A minibinder against a Flavobacterium DUF4406 protein

The target is a DUF4406 domain-containing protein from Flavobacterium. Its site is a largely helical surface that mixes nonpolar and charged side chains, bordered by loops.

Target sequence: MSIKKIYIAGKVTGLPPQEVKDKFSTAQATIEKLGFEAVNPIEVVKDFDIPWDVAMRKCIKALADCDAILVLDDWNDSKVAKIEIRLAIVLELEIFYNKPDFMPVVDPNNKHYFII

Starting minibinder, 70 residues: SPTEREASVAIFALALEAWRLVVADNPERGERLMRRLERNARRFFGFIGADDLYEQVRREYERAVEEHRQ

Predicted complex (target, then binder):
């Protein structure tokens, strides 16, 4: 099996902290039940008083070490999640969606790279 | 849009940073990833008609590969 590590992408900013923690922990538990290692950005950053660009760089490093990205259903309301999905597409990670309705636009001729 | 063209270059620059982490840990995976990044950059910037930005990204990728080999 070529997929071992899965990064979780979803909305953080603007939500209650406990709701965010629970949402990402639930996704992590699902990934782990399936036999994969979850990379939870809430655990990666830990200290949310750090500058946004520092937190983003920590998440980019964690994403680069993954084989896939799990896209939570609130991704479209998140600037950070959109960046992470675009980066995952460029890195050719496998992309899994929590809900099928929220797939990024996919062109059979490789239009993955043109989600702007 | 000039702003969106700059944002696109930034995403490919972030992908290069990601490549540095991958290639340091797994050279074979890094080699495959760089081929994908170069292909993706050519397709994207060709699609939007930005050959100058493609050359910028390609040169940056070539420099990074050469630096890694040293």
């Amino acid at each position: 099996m070529s997929i071992k590590k899965i990064y979780i992408a979803g909305k953080v900013t603007g939500l209650p902290p406990q709701e965010v923690k629970d949402k990402f922990s639930t996704a992590q538990a699902t990934i782990e039940k399936l036999g994969f290692e979850a990379v939870n950005p809430i655990e990666v950053v830990k200290d949310f008083d750090i500058p946004w660009d520092v937190a983003m760089r920590k998440c980019i490093k964690a994403l680069a070490d993954c084989d896939a990205i799990l896209v939570l259903d609130d991704w479209n309301d998140s600037k950070v999640a959109k960046i992470e999905i675009r980066l995952a597409i460029v890195l050719e990670l496998e992309i899994f969606y929590n809900k099928p309705d929220f797939m990024p636009v996919v062109d059979p001729n490789n239009k993955h790279y043109f989600i702007i | 849009s000039p702003t969106e063209r700059e944002a696109s270059v930034a995403i490919f620059a972030l992908a290069l940073e990601a490549w540095r982490l991958v290639v340091a840990d797994n050279p074979e995976r890094g080699e495959r990833l760089m081929r994908r990044l170069e292909r993706n950059a050519r397709r994207f910037f060709g699609f939007i008609g930005a050959d100058d930005l493609y050359e910028q990204v390609r040169r940056e990728y070539e420099r990074a590969v050469e630096e890694h080999r040293q």

All structures and binding effects described here are computed, and none is measured. Each step mutates the reference, meaning the best design so far, and is judged against it.

Step 1. R29D replaces a binder arginine that hydrogen-bonds to the backbone of target C66 and pairs with D67. The resulting binder is predicted to be weaker than the reference. It finds no reliable pose, probably because aspartate loses both interactions and puts negative charge near an acidic loop.

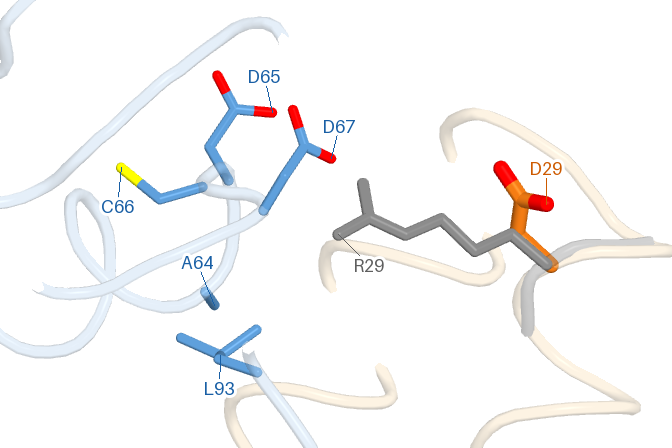
R29D laid onto the earlier design's pose, with the old side chain gray, the new one orange, and target residues including C66 and D67 blue. Only one of the repeated predictions is pictured each time, with dashes for its possible hydrogen bonds; only those that persist from model to model count as bonds in the text.

Step 2. A7E puts an acid on the binder's first helix, where alanine makes no lasting target contact. This form is predicted to perform better and becomes the reference. E7 reaches target R86, and the new salt bridge plausibly accounts for the gain.

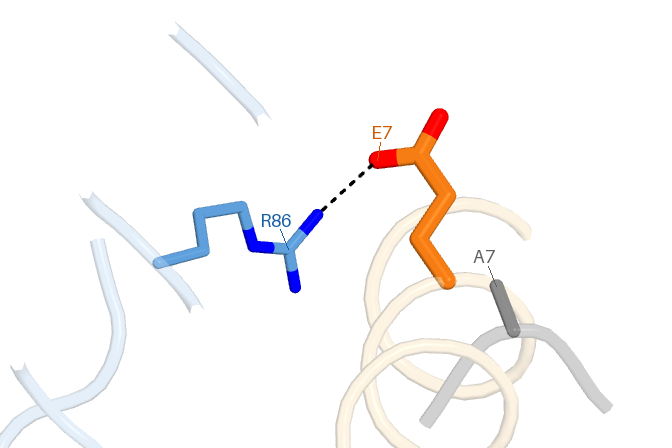
A7E with target R86.

Step 3. F44E replaces a second-helix phenylalanine that has no stable partner on the target. In the model, it greatly enhances binding and is kept. E44 has no stable partner either. Elsewhere, binder I11 gains target I83, binder R36 bonds to the target's L91 backbone, binder R29 switches from target D65 to D67, and binder L14 leaves target I60 and L87. These shifts do not clearly explain so large a gain.

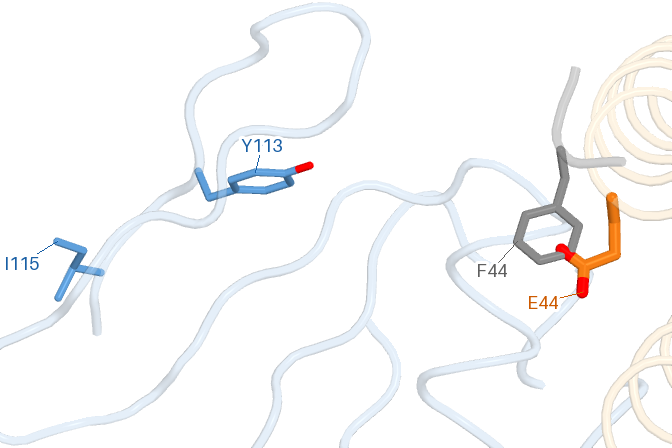
F44E with target Y113 and I115.

Step 4. N40S shortens a residue that hydrogen-bonds to target E92 and the V90 backbone. Predicted affinity is roughly maintained, and the reference stays. Serine keeps V90 but releases E92, which pairs with binder R43. That bridge may offset the lost bond and reduced packing by binder L33 and L37.

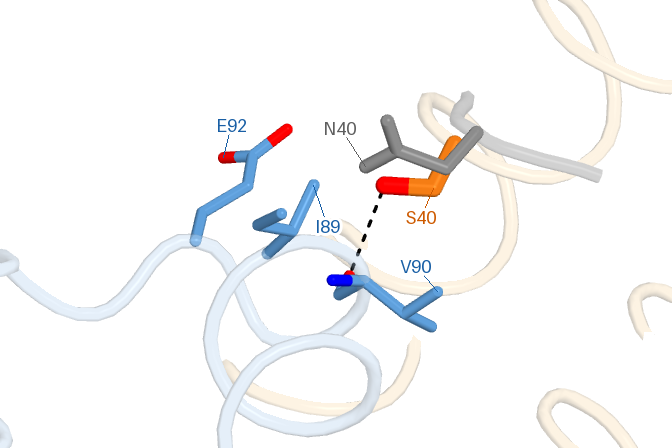
N40S with target I89, V90 and E92.

Step 5. F12L removes a first-helix aromatic ring that rests against target V90. The prediction is sharply reduced binding. Leucine still meets V90, but binder L37 loses target V90 and L91, suggesting that the ring helps support neighbouring packing.

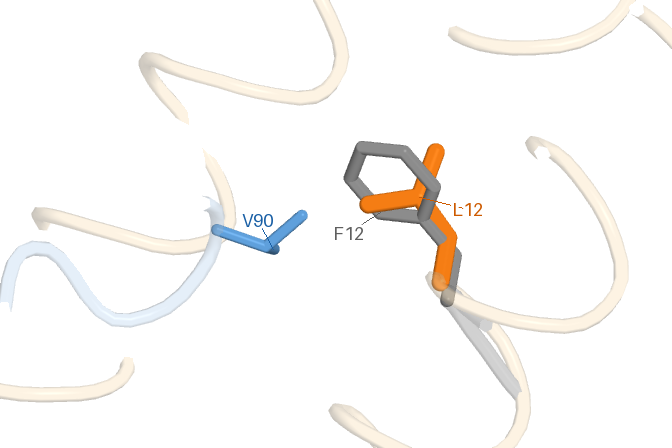
F12L with target V90.

Step 6. V22E introduces an acid where valine lies against target A64. This binder is expected to be far weaker than the reference. No dependable pose emerges, perhaps because glutamate brings charge to a small nonpolar contact beside target D65.

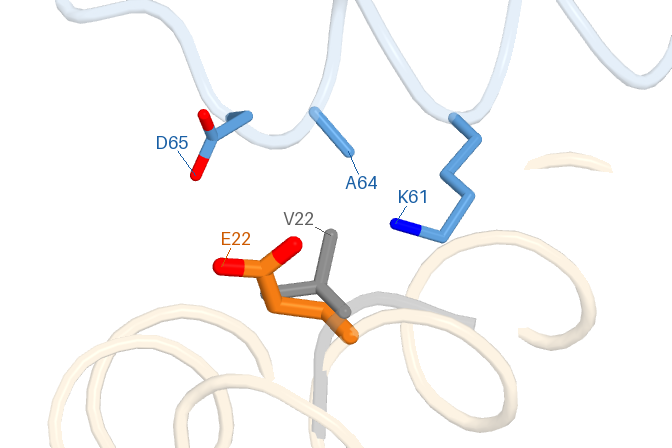
V22E with target K61, A64 and D65.

Step 7. E7K, R36H, L37I and R39K change the partner of target R86 and three second-helix residues lying along target V90, L91 and E92. The modelled form performs on a par with the reference and is not kept. K7 only grazes R86, H36 lacks the backbone bond to L91, and binder I37 and I11 lose V90. K39 retains the E92 salt bridge. The losses appear tolerable together, though individual effects cannot be separated.

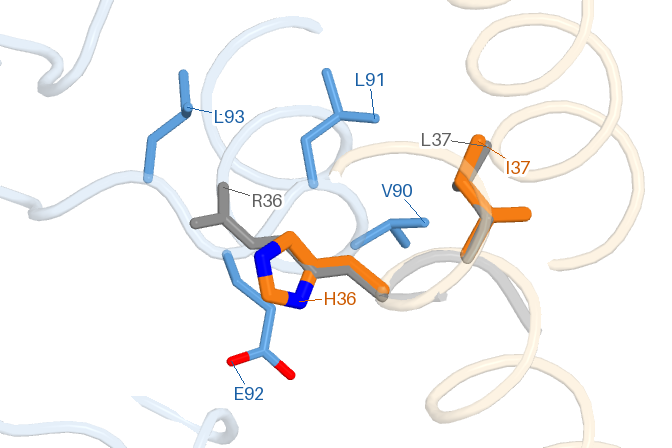
R36H and L37I with target V90, L91 and E92.

Step 8. F12Y, A18Y, L21S and L37F alter residues touching the target at V90, I60, K61 and the V90/L91 pair, respectively. According to the model, they greatly diminish binding. The binder cannot be placed with confidence. Crowding by larger rings is plausible, but no single mutation can be blamed.

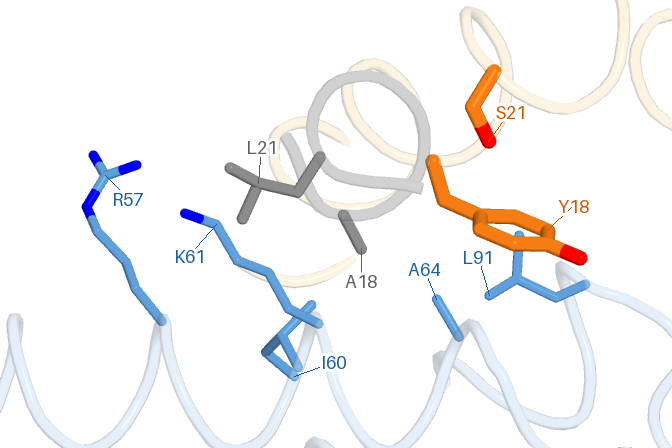
A18Y and L21S with target R57, I60, K61 and A64.

Step 9. A15S adds a hydroxyl to a first-helix alanine that brushes target L87, V90 and L91. Predicted affinity falls steeply. No reliable pose remains, suggesting that this nonpolar space offers a hydroxyl little room and no good partner.

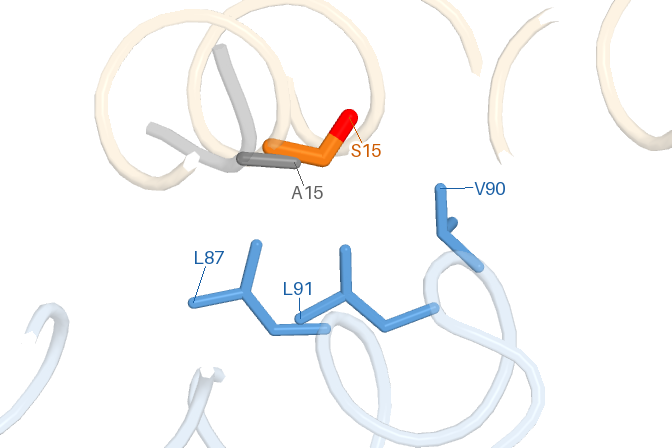
A15S with target L87, V90 and L91.

Step 10. V22R puts a long, basic side chain in place of the valine touching target A64. The computed result is much reduced binding. Arginine contacts target K61 and pairs with D65, but the A64 contact goes, as do binder D25's bridge to K61 and binder I11's packing against target V90. Since both charges fare badly, the position seems to prefer a compact nonpolar residue.

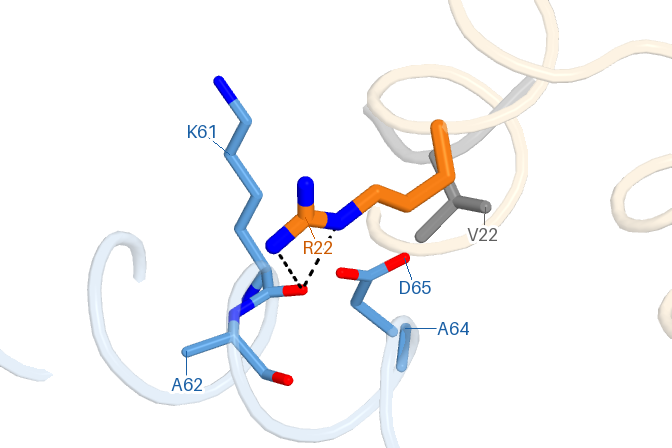
V22R with target K61, A64 and D65.

Step 11. A15G removes the methyl group lying near target L87, V90 and L91. This binder is predicted to be comparable to the reference, which stays. Glycine only brushes L87. Read alongside serine, this suggests that the position tolerates a gap better than added polar bulk.

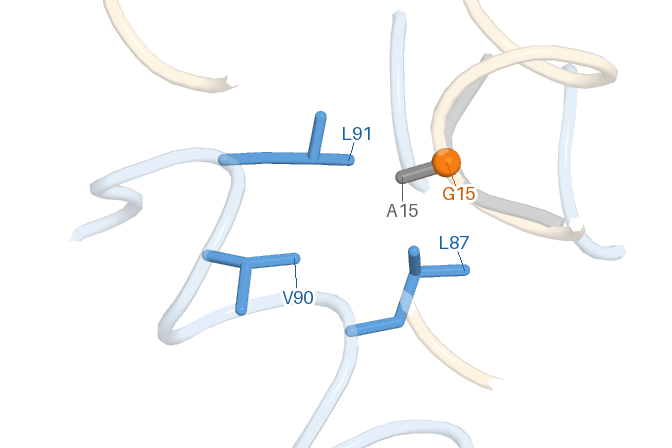
A15G with target L87, V90 and L91.

Step 12. A15G, R36N, N40S and G46R come together. Binder A15 skims the nonpolar patch, R36 and N40 bond to the target backbone at L91 and V90, and binder G46 has no lasting contact. This form is predicted to perform better and becomes the reference. N36 and S40 keep the backbone bonds, while R46 has no steady partner. Binder L14 regains target I60 and L87, and binder R43 pairs with target E92. Binder E7, I11 and A18 release target R86, I83 and I60, respectively. Smaller side chains may let the helices settle differently, but A15G and N40S are each neutral alone, so the credit belongs to the combination.

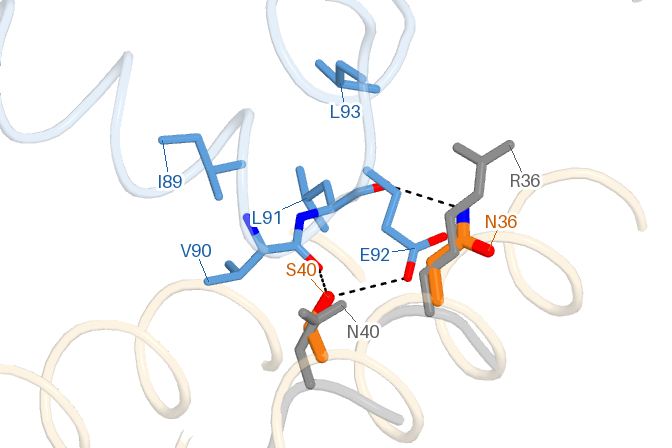
R36N and N40S with target V90, L91 and E92.

Step 13. L14I, R29M, L33K and N36K replace residues that engage target I60 and L87, the stretch from A64 to D67, and L91 and E92. The model indicates greatly diminished binding. There is no trustworthy pose. Methionine cannot reproduce arginine's polar bonds, and K33 brings charge toward target L91. Either may contribute, though neither is isolated.

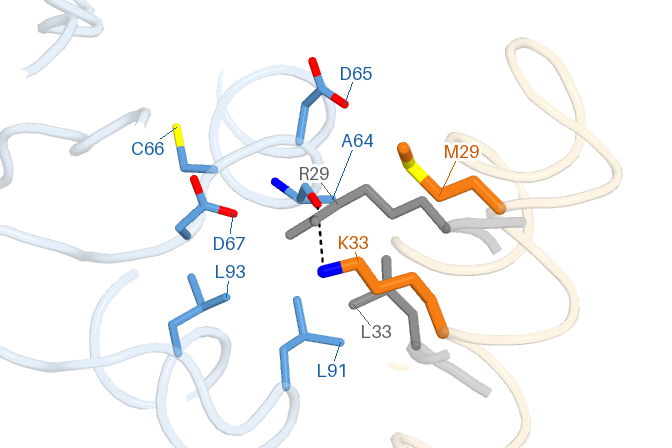
R29M and L33K with target C66, D67 and L91.

Step 14. N36R restores arginine where asparagine bonds to the target's L91 backbone and touches E92. Computed affinity is about unchanged, so N36 stays. Arginine makes the same bond and adds packing against L91, suggesting that either hydrogen-bond donor serves.

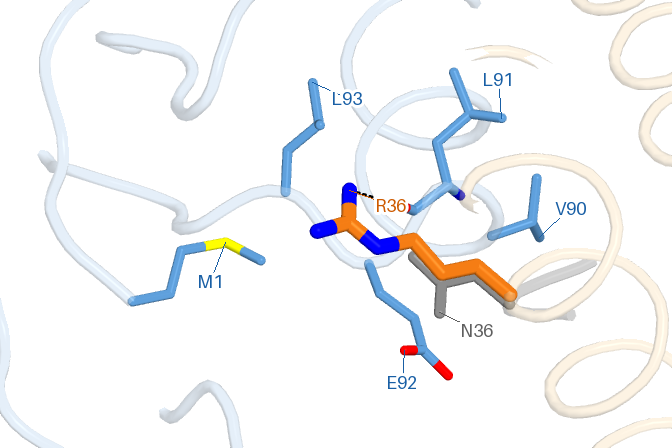
N36R with target V90, L91 and E92.

Step 15. F12V places a short, branched residue where the ring meets target V90. The prediction is reduced binding. Valine makes no lasting target contact, and binder S40 loses its bond to target E92. As with leucine, a smaller aliphatic side chain seems a poor substitute for phenylalanine.

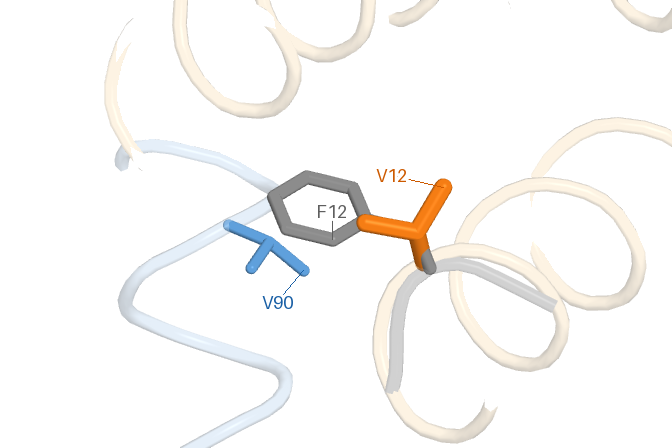
F12V with target V90.

Step 16. L21I, D25S, E44F and Q56E change two partners of target K61, a glutamate that now pairs with target R86, and a third-helix residue without steady target contact. This binder is predicted to be far weaker than the reference. I21 still touches K61, but both salt bridges disappear and binder I11 loses target L87, although binder E7 regains R86. Restoring F44 may contribute, in keeping with step 3, but its share is unknown.

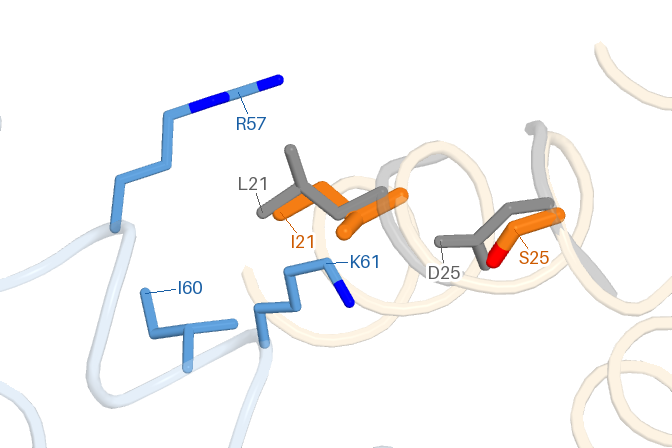
L21I and D25S with target R57, I60 and K61.

The best design overall comes from step 12. It carries A7E, A15G, R36N, N40S, F44E and G46R, and is predicted to bind far better than the start, with a confidently modelled interface.

Final sequence: SPTEREESVAIFALGLEAWRLVVADNPERGERLMRNLERSARREFRFIGADDLYEQVRREYERAVEEHRQ

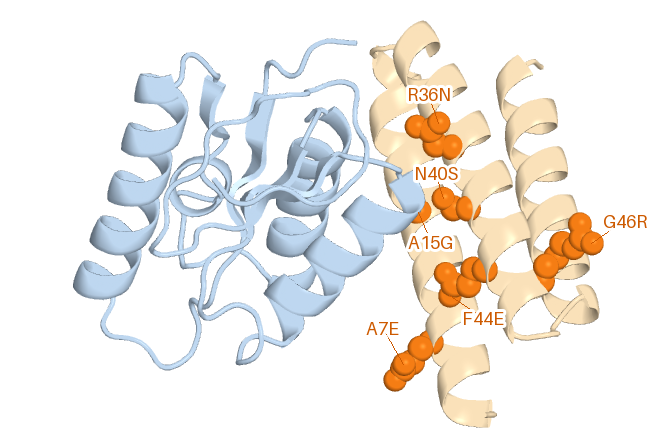
The final complex, with the target pale blue, the binder pale orange, and side chains that differ from the start as orange spheres.

The predictions favor a nonpolar centre in which binder I11, F12, L14, L33 and L37 cover target I60, L87, V90 and L91. On the binder, they prefer phenylalanine at 12, alanine or glycine at 15, and valine at 22. Hydrogen-bond donors at 36 and 40 meet the target backbone, with some freedom in length.

Around this centre, the favored design matches charges. Binder E17, D25 and E44 face target R57, K61 and R86, binder R29 holds the target's D67 loop, and binder R39 and R43 share target E92. Glutamate also improves on alanine at binder position 7, though its salt bridge does not persist. The predictions argue against charge at 22, serine at 15, smaller aliphatic residues at 12, aspartate at 29 and phenylalanine at 44.